Mutating a nanobody against ribosomal protein uS8

The target is small ribosomal subunit protein uS8 from a Chlamydiota bacterium.

Target sequence: MTVSDPIADLIVRIKNGIAAEHKYVDCPLSKQKVAILAVLKELGFINDYVVNEELRLVRVYLRYAAKLFVVSHDARSPCLS

Starting nanobody, numbered sequentially along the chain: QVQLVESGGGSVQAGGSLRLSCAASGNTSNIRIMGWFRQGPGKEREGVASIIRRSGSTYYTDSVKGRFTISQDNAKNTIYLQMNSLKPEDTAMYFCAGLQLSRGSGNEYYLSMYWGRGTQVTVSS

Predicted starting complex, target first:
């Protein structure tokens, strides 16, 4: 099943992969994720991505030739609790 | 800096419609992806809809396909969520989010996620 395909899920996976110094991270395949990854590759934020239709995943090859900072900014998050 | 401000939330009876707006201000030229998220009572935050600003490509979670439409007005740096055929299950705090892709001095790249404060949508039966 297509689980939530939020921008945040992809970004968190990239952030965690960079923090762990992984060569790549895998994400569940979705058209939206591929479209976002195409933008990231075009702008130089990642090295590449490879779709695996059989396994229903996309592999994102992380870029370390540049300093990539992954930052989350809250606008005074309302108290959700 | 980027600031996202949602508006358009409110209370409506099941079957009704609402239109949410999210205005982006500040350094908005590098916001490449924007979207809507929601968090219902006792639930985790989930993605609802997103749009890639350059291409106009859209994505929707299955539970809202055919009922919700995301759109953008780039001249106003604003995205919208038209919500039709609302159900009580759509009751949630709705958040706007934006992904900014910017390059700093030297060889620095910033992948920055911004969130709005949210707007409440309540759908009564």
């Amino acid at each position: 099943m297509t689980v939530s395909d939020p921008i945040a899920d992809l970004i968190v996976r990239i952030k965690n992969g960079i923090a762990a110094e992984h060569k790549y991270v895998d994400c569940p395949l979705s058209k939206q994720k591929v479209a976002i990854l195409a933008v990231l590759k075009e702008l130089g934020f990642i090295n590449d991505y490879v779709v695996n239709e059989e396994l229903r995943l996309v592999r994102v090859y992380l870029r370390y030739a540049a300093k990539l900072f992954v930052v989350s900014h809250d606008a005074r998050s309302p108290c959700l609790s | 800096q980027v600031q996202l401000v949602e508006s358009g939330g409110g209370s409506v009876q099941a079957g009704g419609s609402l239109r949410l707006s999210c205005a982006a201000s500040g350094n908005t030229s590098n916001i490449r992806i924007m979207g809507w998220f929601r968090q219902g009572p006792g639930k985790e935050r989930e993605g609802v809809a997103s749009i890639i600003r350059r291409s106009g490509s859209t994505y929707y979670t299955d539970s809202v396909k055919g009922r919700f439409t995301i759109s953008q007005d780039n001249a106003k740096n604003t995205i919208y969520l038209q919500m039709n055929s609302l159900k009580p299950e759509d009751t949630a705090m709705y958040f706007c989010a934006g992904l900014q892709l910017s390059r700093g001095s030297g060889n620095e790249y910033y992948l920055s996620m911004y969130w709005g404060r949210g707007t409440q949508v309540t759908v009564s039966s």

Every structure and binding outcome here comes from computation, and none has been measured.

The first trial alters the binder by M113T, in CDR3. The methionine rests against target I7, while its backbone pairs with V71 and H73 of a target strand. The predicted grip stays about as it was, so the mutation is not kept. Threonine preserves the pairing and hydrogen bonds to target S72, but the I7 contact goes, as does that between binder L111 and target L40. Gain and loss probably cancel.

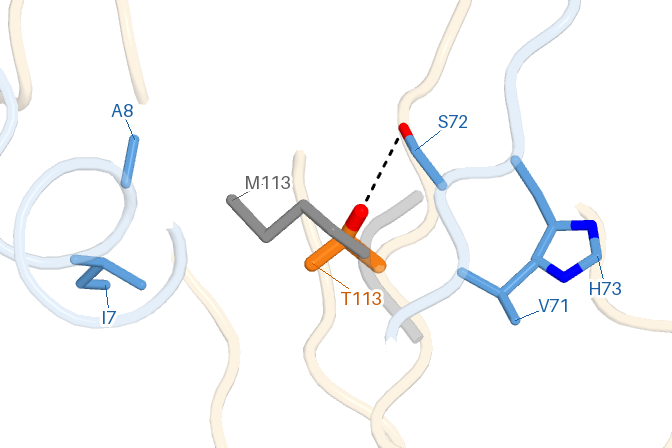
M113T near target I7 and S72, with the old side chain gray, the new one orange and target residues blue. The close-ups each come from a single predicted structure, whose polar contacts are dashed; the text follows the consensus of the predictions, so the two can differ.

Trial 2 makes L99K and L101M in CDR3, where L99 touches target I11 and L101 lies against target L40, L43 and F45. With these, the binder is expected to bind far less tightly. No reliable pose emerges. I suspect the cost of putting lysine's charge on a hydrophobic surface, though the methionine may contribute.

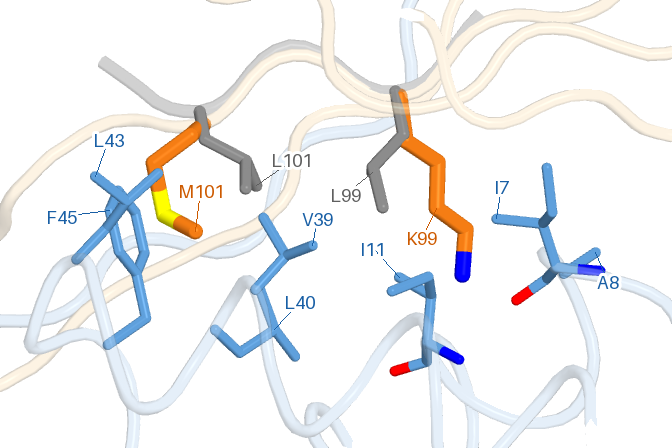
L99K and L101M, laid onto the earlier pose, near target I11, L40, L43 and F45.

Trial 3 pairs Y109G with M113L, which replaces the methionine on target I7. Binder Y109 covers target G44, F45, A66 and L68, and its backbone pairs with K67 and F69. The predicted effect on affinity is severely detrimental, and the complex cannot be modelled with confidence. Glycine removes a broad packing surface and adds flexibility, either of which could unsettle the strand pairing.

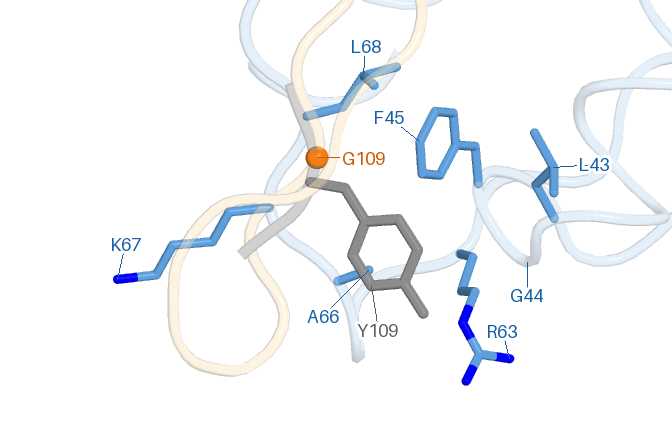
Y109G beside target G44, F45, A66 and L68.

Trial 4 combines S50D, T58V, L99I and S102L. Binder S50 hydrogen bonds to target Q32 and L99 touches I11, whereas T58 has no steady partner and S102 only grazes target F45. In the prediction, this variant seems to bind far more weakly than the working design, still the starting sequence. Without a credible pose, I cannot say which change is responsible.

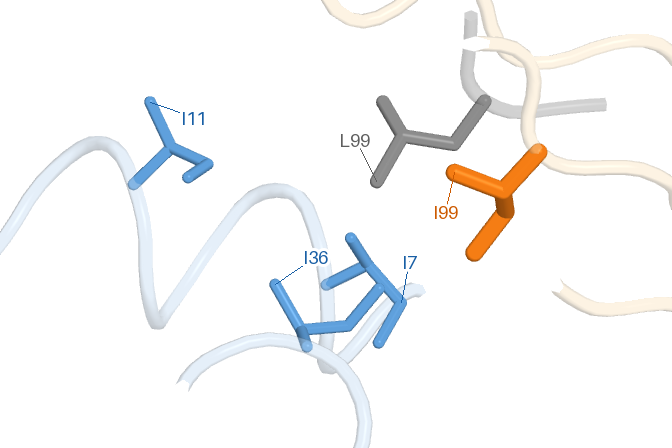
L99I near target I7, I11 and I36.

Trial 5 alters CDR3 by L101R, S102T, E108D and L111F. Both leucines meet target L40 and F45, which S102 brushes, and binder E108 leans on target F69. Binder L111 also reaches I11 and pairs its backbone with F69 and V71. The predicted grip is greatly loosened, with no dependable pose. Arginine on the hydrophobic patch is a plausible culprit, but it is one of four.

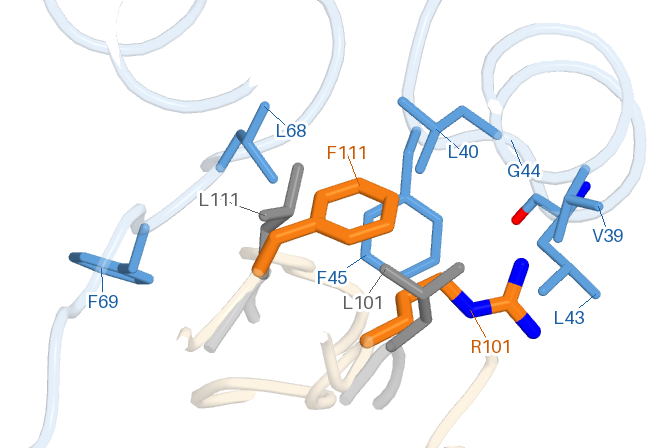
L101R and L111F, laid onto the earlier pose, near target L40, L43 and F45.

Trial 6 brings I52S, N107D, Y109E and M113L. Binder I52 sits on target A35 and V39, and N107 holds the A65 to K67 stretch, while Y109 and M113 cover target F45 and I7. With these, the binder is expected to bind much less tightly, and its placement is uncertain. Trading two hydrophobic side chains for polar ones probably strips away too much packing.

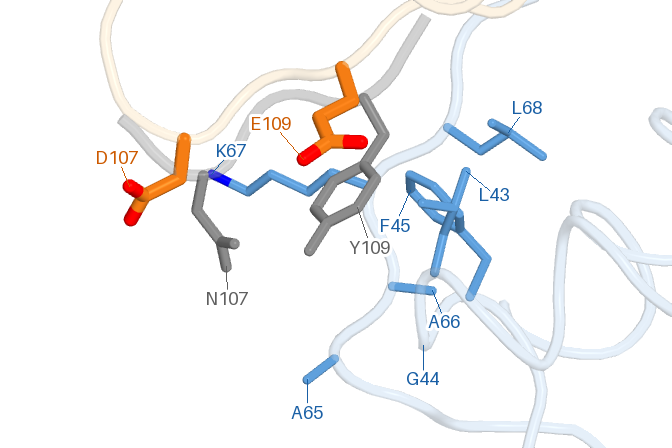
N107D and Y109E near target F45, A65, A66 and K67.

Trial 7 makes Y109R and L111I. Both old binder residues pair with the target strand and touch its F45, with the leucine also on I11 and L40. The predicted effect on affinity is beneficial, and this becomes the working design. Binder R109 keeps the pairing and lies along target F45, A66 and L68, presumably using its long aliphatic stem, despite the like charge of target R63 nearby. Binder I111 shifts to target F45, L68 and V70. Closer packing along the strand may explain the gain, but neither mutation can claim it alone.

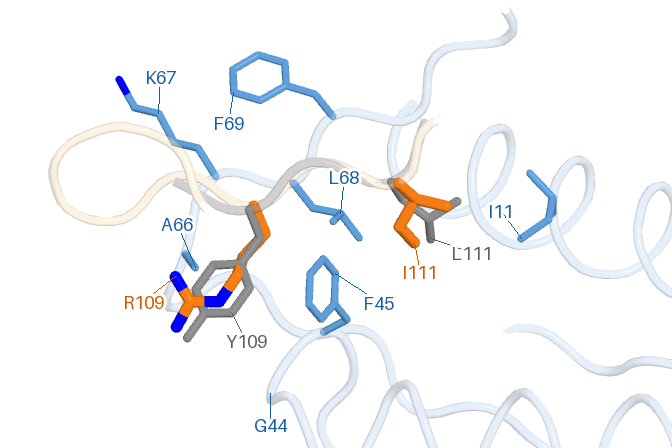
Y109R and L111I near target F45, A66, L68 and F69.

Trial 8 tries R32G, at a CDR1 arginine touching target L43, together with I111V, at the isoleucine on target F45, L68 and V70. It seems from the modelling that this variant binds less strongly than the working design. Glycine makes no steady contact, and valine reaches target I11 and F45 but gives up L68 and V70. Binder E46 and G47 also let go of target S4, and L99 of I11. Shortening both side chains probably leaves the interface underfilled.

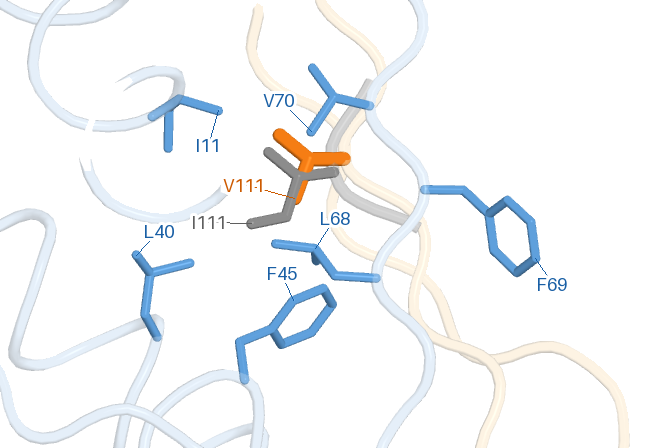
I111V near target I11, F45, L68 and V70.

Trial 9 alters the binder by I33Y, S50G, I111F and M113T. Beforehand, I33 touches target I36, S50 hydrogen bonds to Q32, I111 lies on F45, L68 and V70, and M113 on I7. The predicted grip is greatly tightened, and all four pass into the working design.

Binder Y33 spreads across target I7, A35 and I36 and hydrogen bonds to Q32, which G50 now engages through its backbone. Binder F111 spans target I11, L40 and F45, and T113 hydrogen bonds to D5 and S72 while touching I7 and A8. The framework adjusts too, with binder F37 meeting target P6 and Q32. The rings probably fill hydrophobic space, and glycine may make room for the tyrosine. M113T was neutral alone, so any benefit from it would appear to depend on context.

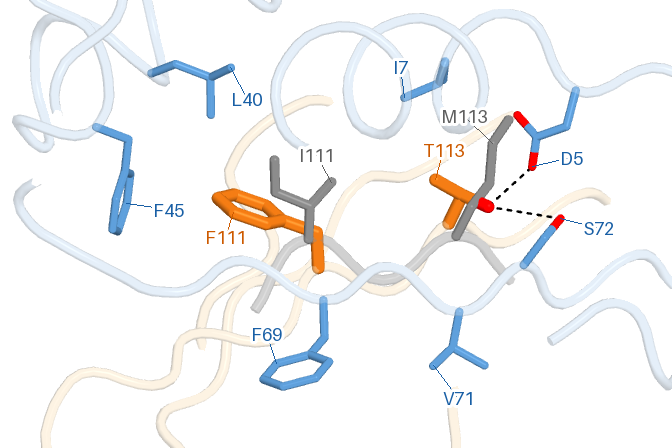
I111F and M113T near target D5, I7, L40, F45 and S72.

Trial 10 combines R54F, A97P, S112T and Y114N. Binder R54 forms a salt bridge with target E42 and Y114 rests on H73, while A97 skims I7 and S112 skims V71 and H73. With these, the binder is expected to bind far less tightly. Binder F54 lies on target V39 and E42, and P97 on I7, but the salt bridge is gone and N114 finds no steady partner. Binder G50 and Y59 also lose their hydrogen bonds to target Q32. The new packing apparently cannot repay these losses.

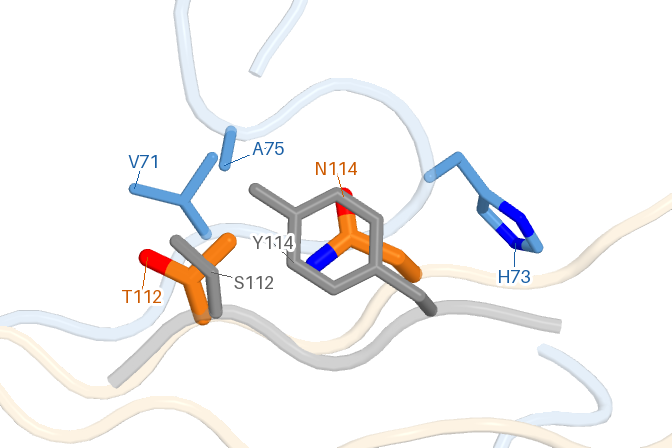
S112T and Y114N near target V71, H73 and A75.

Trial 11 is Y110P alone, at a binder tyrosine that lies on target F69. The predicted effect on affinity is strongly detrimental, and no convincing pose remains. Position 110 sits between two binder residues that pair with the target strand, so proline probably distorts that backbone as well as removing the aromatic contact.

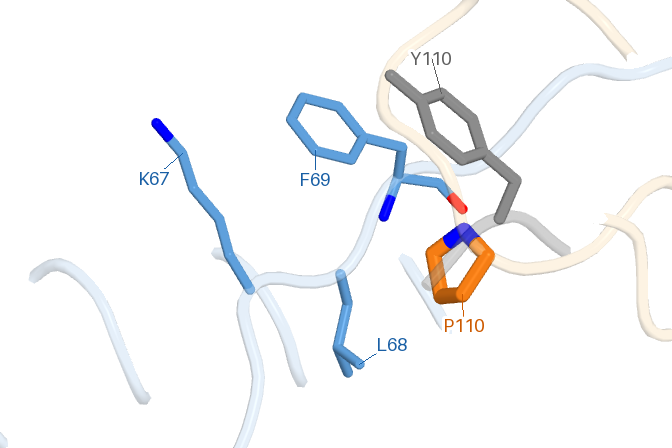
Y110P, laid onto the earlier pose, beside target K67, L68 and F69.

Trial 12 makes I52F, R54G, L101I and F111I. Binder I52 touches target V39, R54 bridges to E42, L101 touches F45, and F111 covers I11, L40 and F45. The prediction suggests that this variant binds far more weakly than the working design, with no trustworthy pose. Isoleucine served at 111 earlier, so crowding at 52 or the missing salt bridge could matter as much as the lost ring.

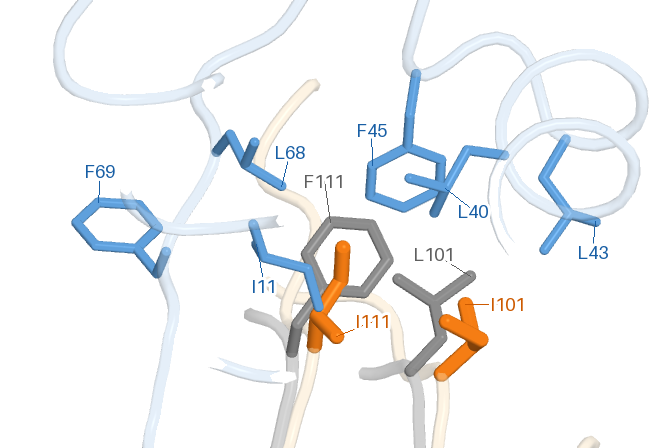
F111I and L101I near target I11, L40 and F45.

Trial 13 alters the binder by Y33F, N107L, R109S and F111L. Y33 hydrogen bonds to target Q32, N107 touches A66, and R109 and F111 both meet F45. The predicted grip is much loosened. The strand pairing survives, but binder F33 cannot make the Q32 hydrogen bond, L107 leaves target A66, and L111 exchanges target L40 for L68. Binder G50 releases Q32 as well, although W36 and A49 pick it up. Several small losses probably add up.

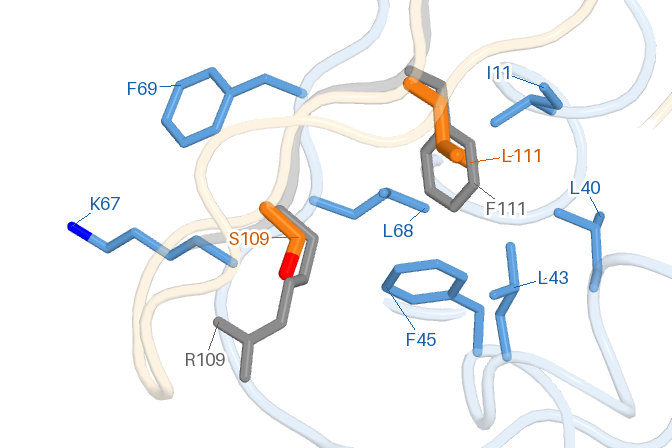
F111L and R109S near target I11, L40, F45 and L68.

Trial 14 takes Y33F by itself, removing only the hydroxyl from the binder residue that bonds to target Q32 and covers I7, A35 and I36. With it, the binder is expected to bind less tightly. The ring keeps all three packing partners, yet Q32 loses its hydrogen bonds to binder positions 33, 50 and 59. I infer that the hydroxyl helps organize this polar cluster. The drop is milder than in trial 13, so the other mutations there probably added harm.

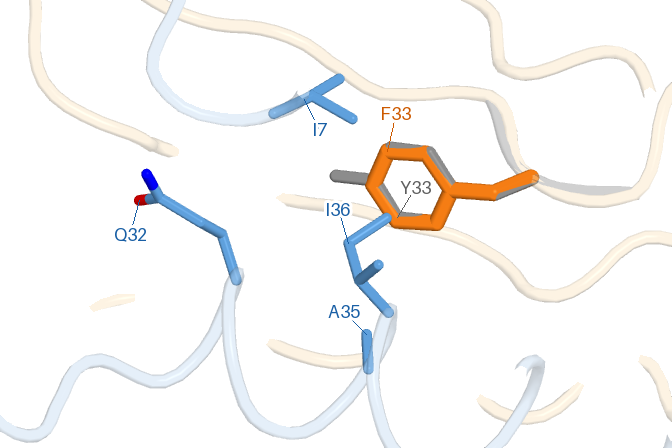
Y33F near target I7, Q32, A35 and I36.

Trial 15 tests L101I alone, where the binder's leucine touches target F45. The predicted effect on affinity is beneficial, and the mutation joins the working design. Isoleucine still touches F45, and binder F111 gains target L68, while binder L99 loses target I11 and R117 its hydrogen bond to A75. These contacts do not clearly explain the gain, though the branched side chain may seat the loop better. The loss in trial 12 therefore probably came from the accompanying mutations.

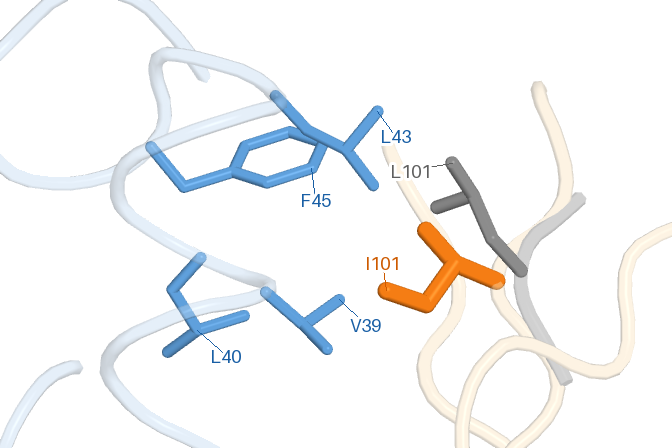
L101I near target V39, L40, L43 and F45.

Trial 16 pairs R109N with S112P. Binder R109 lies on target F45 and pairs with K67 and F69, while S112 makes only glancing contact with V71 and H73. In the modelling, this variant seems to bind much more weakly than the working design, and it has no settled pose. Proline again falls between two strand-pairing residues and may disrupt them, though the shorter asparagine could also cost packing.

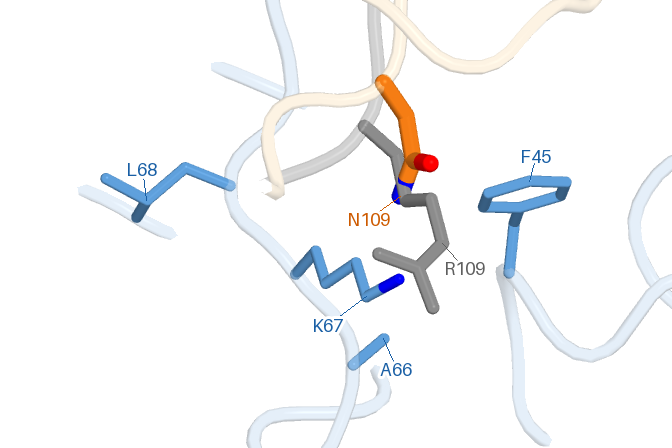
R109N near target F45, A66, K67 and L68.

Trial 17 alters the binder by R109T and T113K. The arginine rests on target F45, and the threonine fits against I7 and A8 while hydrogen bonding to D5 and S72. The predicted grip is sharply loosened, with no reliable placement. Lysine might seem a good partner for D5, but it may fit poorly beside I7 and A8, and the change at 109 cannot be excluded.

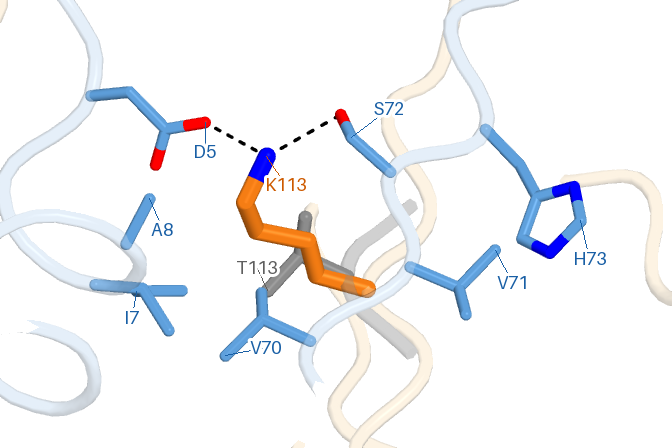
T113K near target D5, I7, A8 and S72.

Trial 18 makes F111L and T113L. Binder F111 now covers target I11, L40, F45 and L68, and T113 bonds to D5 and S72. With these, the binder is expected to bind far less tightly, and no pose is convincing. Leucine offers less surface at 111 and no hydroxyl at 113, so both anchors may weaken together.

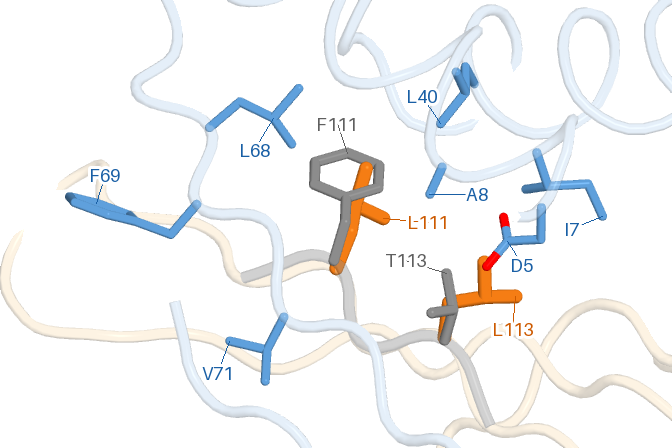
F111L and T113L near target D5, I7, L40 and L68.

The best design is the one from trial 15, carrying I33Y, S50G, L101I, Y109R, L111F and M113T. It has a confidently modelled interface and is predicted to bind far better than the start.

Final sequence: QVQLVESGGGSVQAGGSLRLSCAASGNTSNIRYMGWFRQGPGKEREGVAGIIRRSGSTYYTDSVKGRFTISQDNAKNTIYLQMNSLKPEDTAMYFCAGLQISRGSGNERYFSTYWGRGTQVTVSS

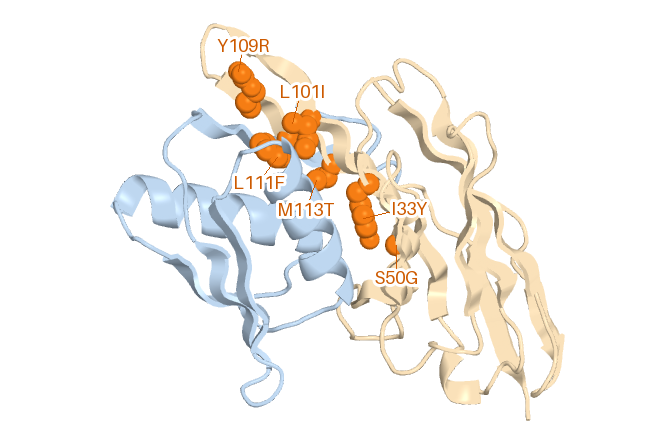
The final complex, with the target pale blue, the binder pale orange and side chains that differ from the start as orange spheres.

For this target, the predictions favor a CDR3 that lies alongside the strand from K67 to A75, pairing through the backbones of binder positions 107, 109, 111 and 113 and framework W115. The target's hydrophobic patch of I11, L40, F45 and L68 is best served by phenylalanine at binder position 111, with isoleucine at 101 and a long side chain at 109 flanking F45. Threonine at 113 suits the mixed surface of target D5, I7, A8 and S72. On the helix carrying target Q32, the predictions favor tyrosine at binder position 33, for both ring and hydroxyl, accompanied by glycine at 50 and with I52 and Y59 retained.

They argue against proline within the pairing strand and against removing the hydroxyl at 33. More tentatively, since these changes came only in combinations, they disfavor charges at binder positions 99 and 101, short side chains at 109, leucine or lysine at 113, and replacing R54.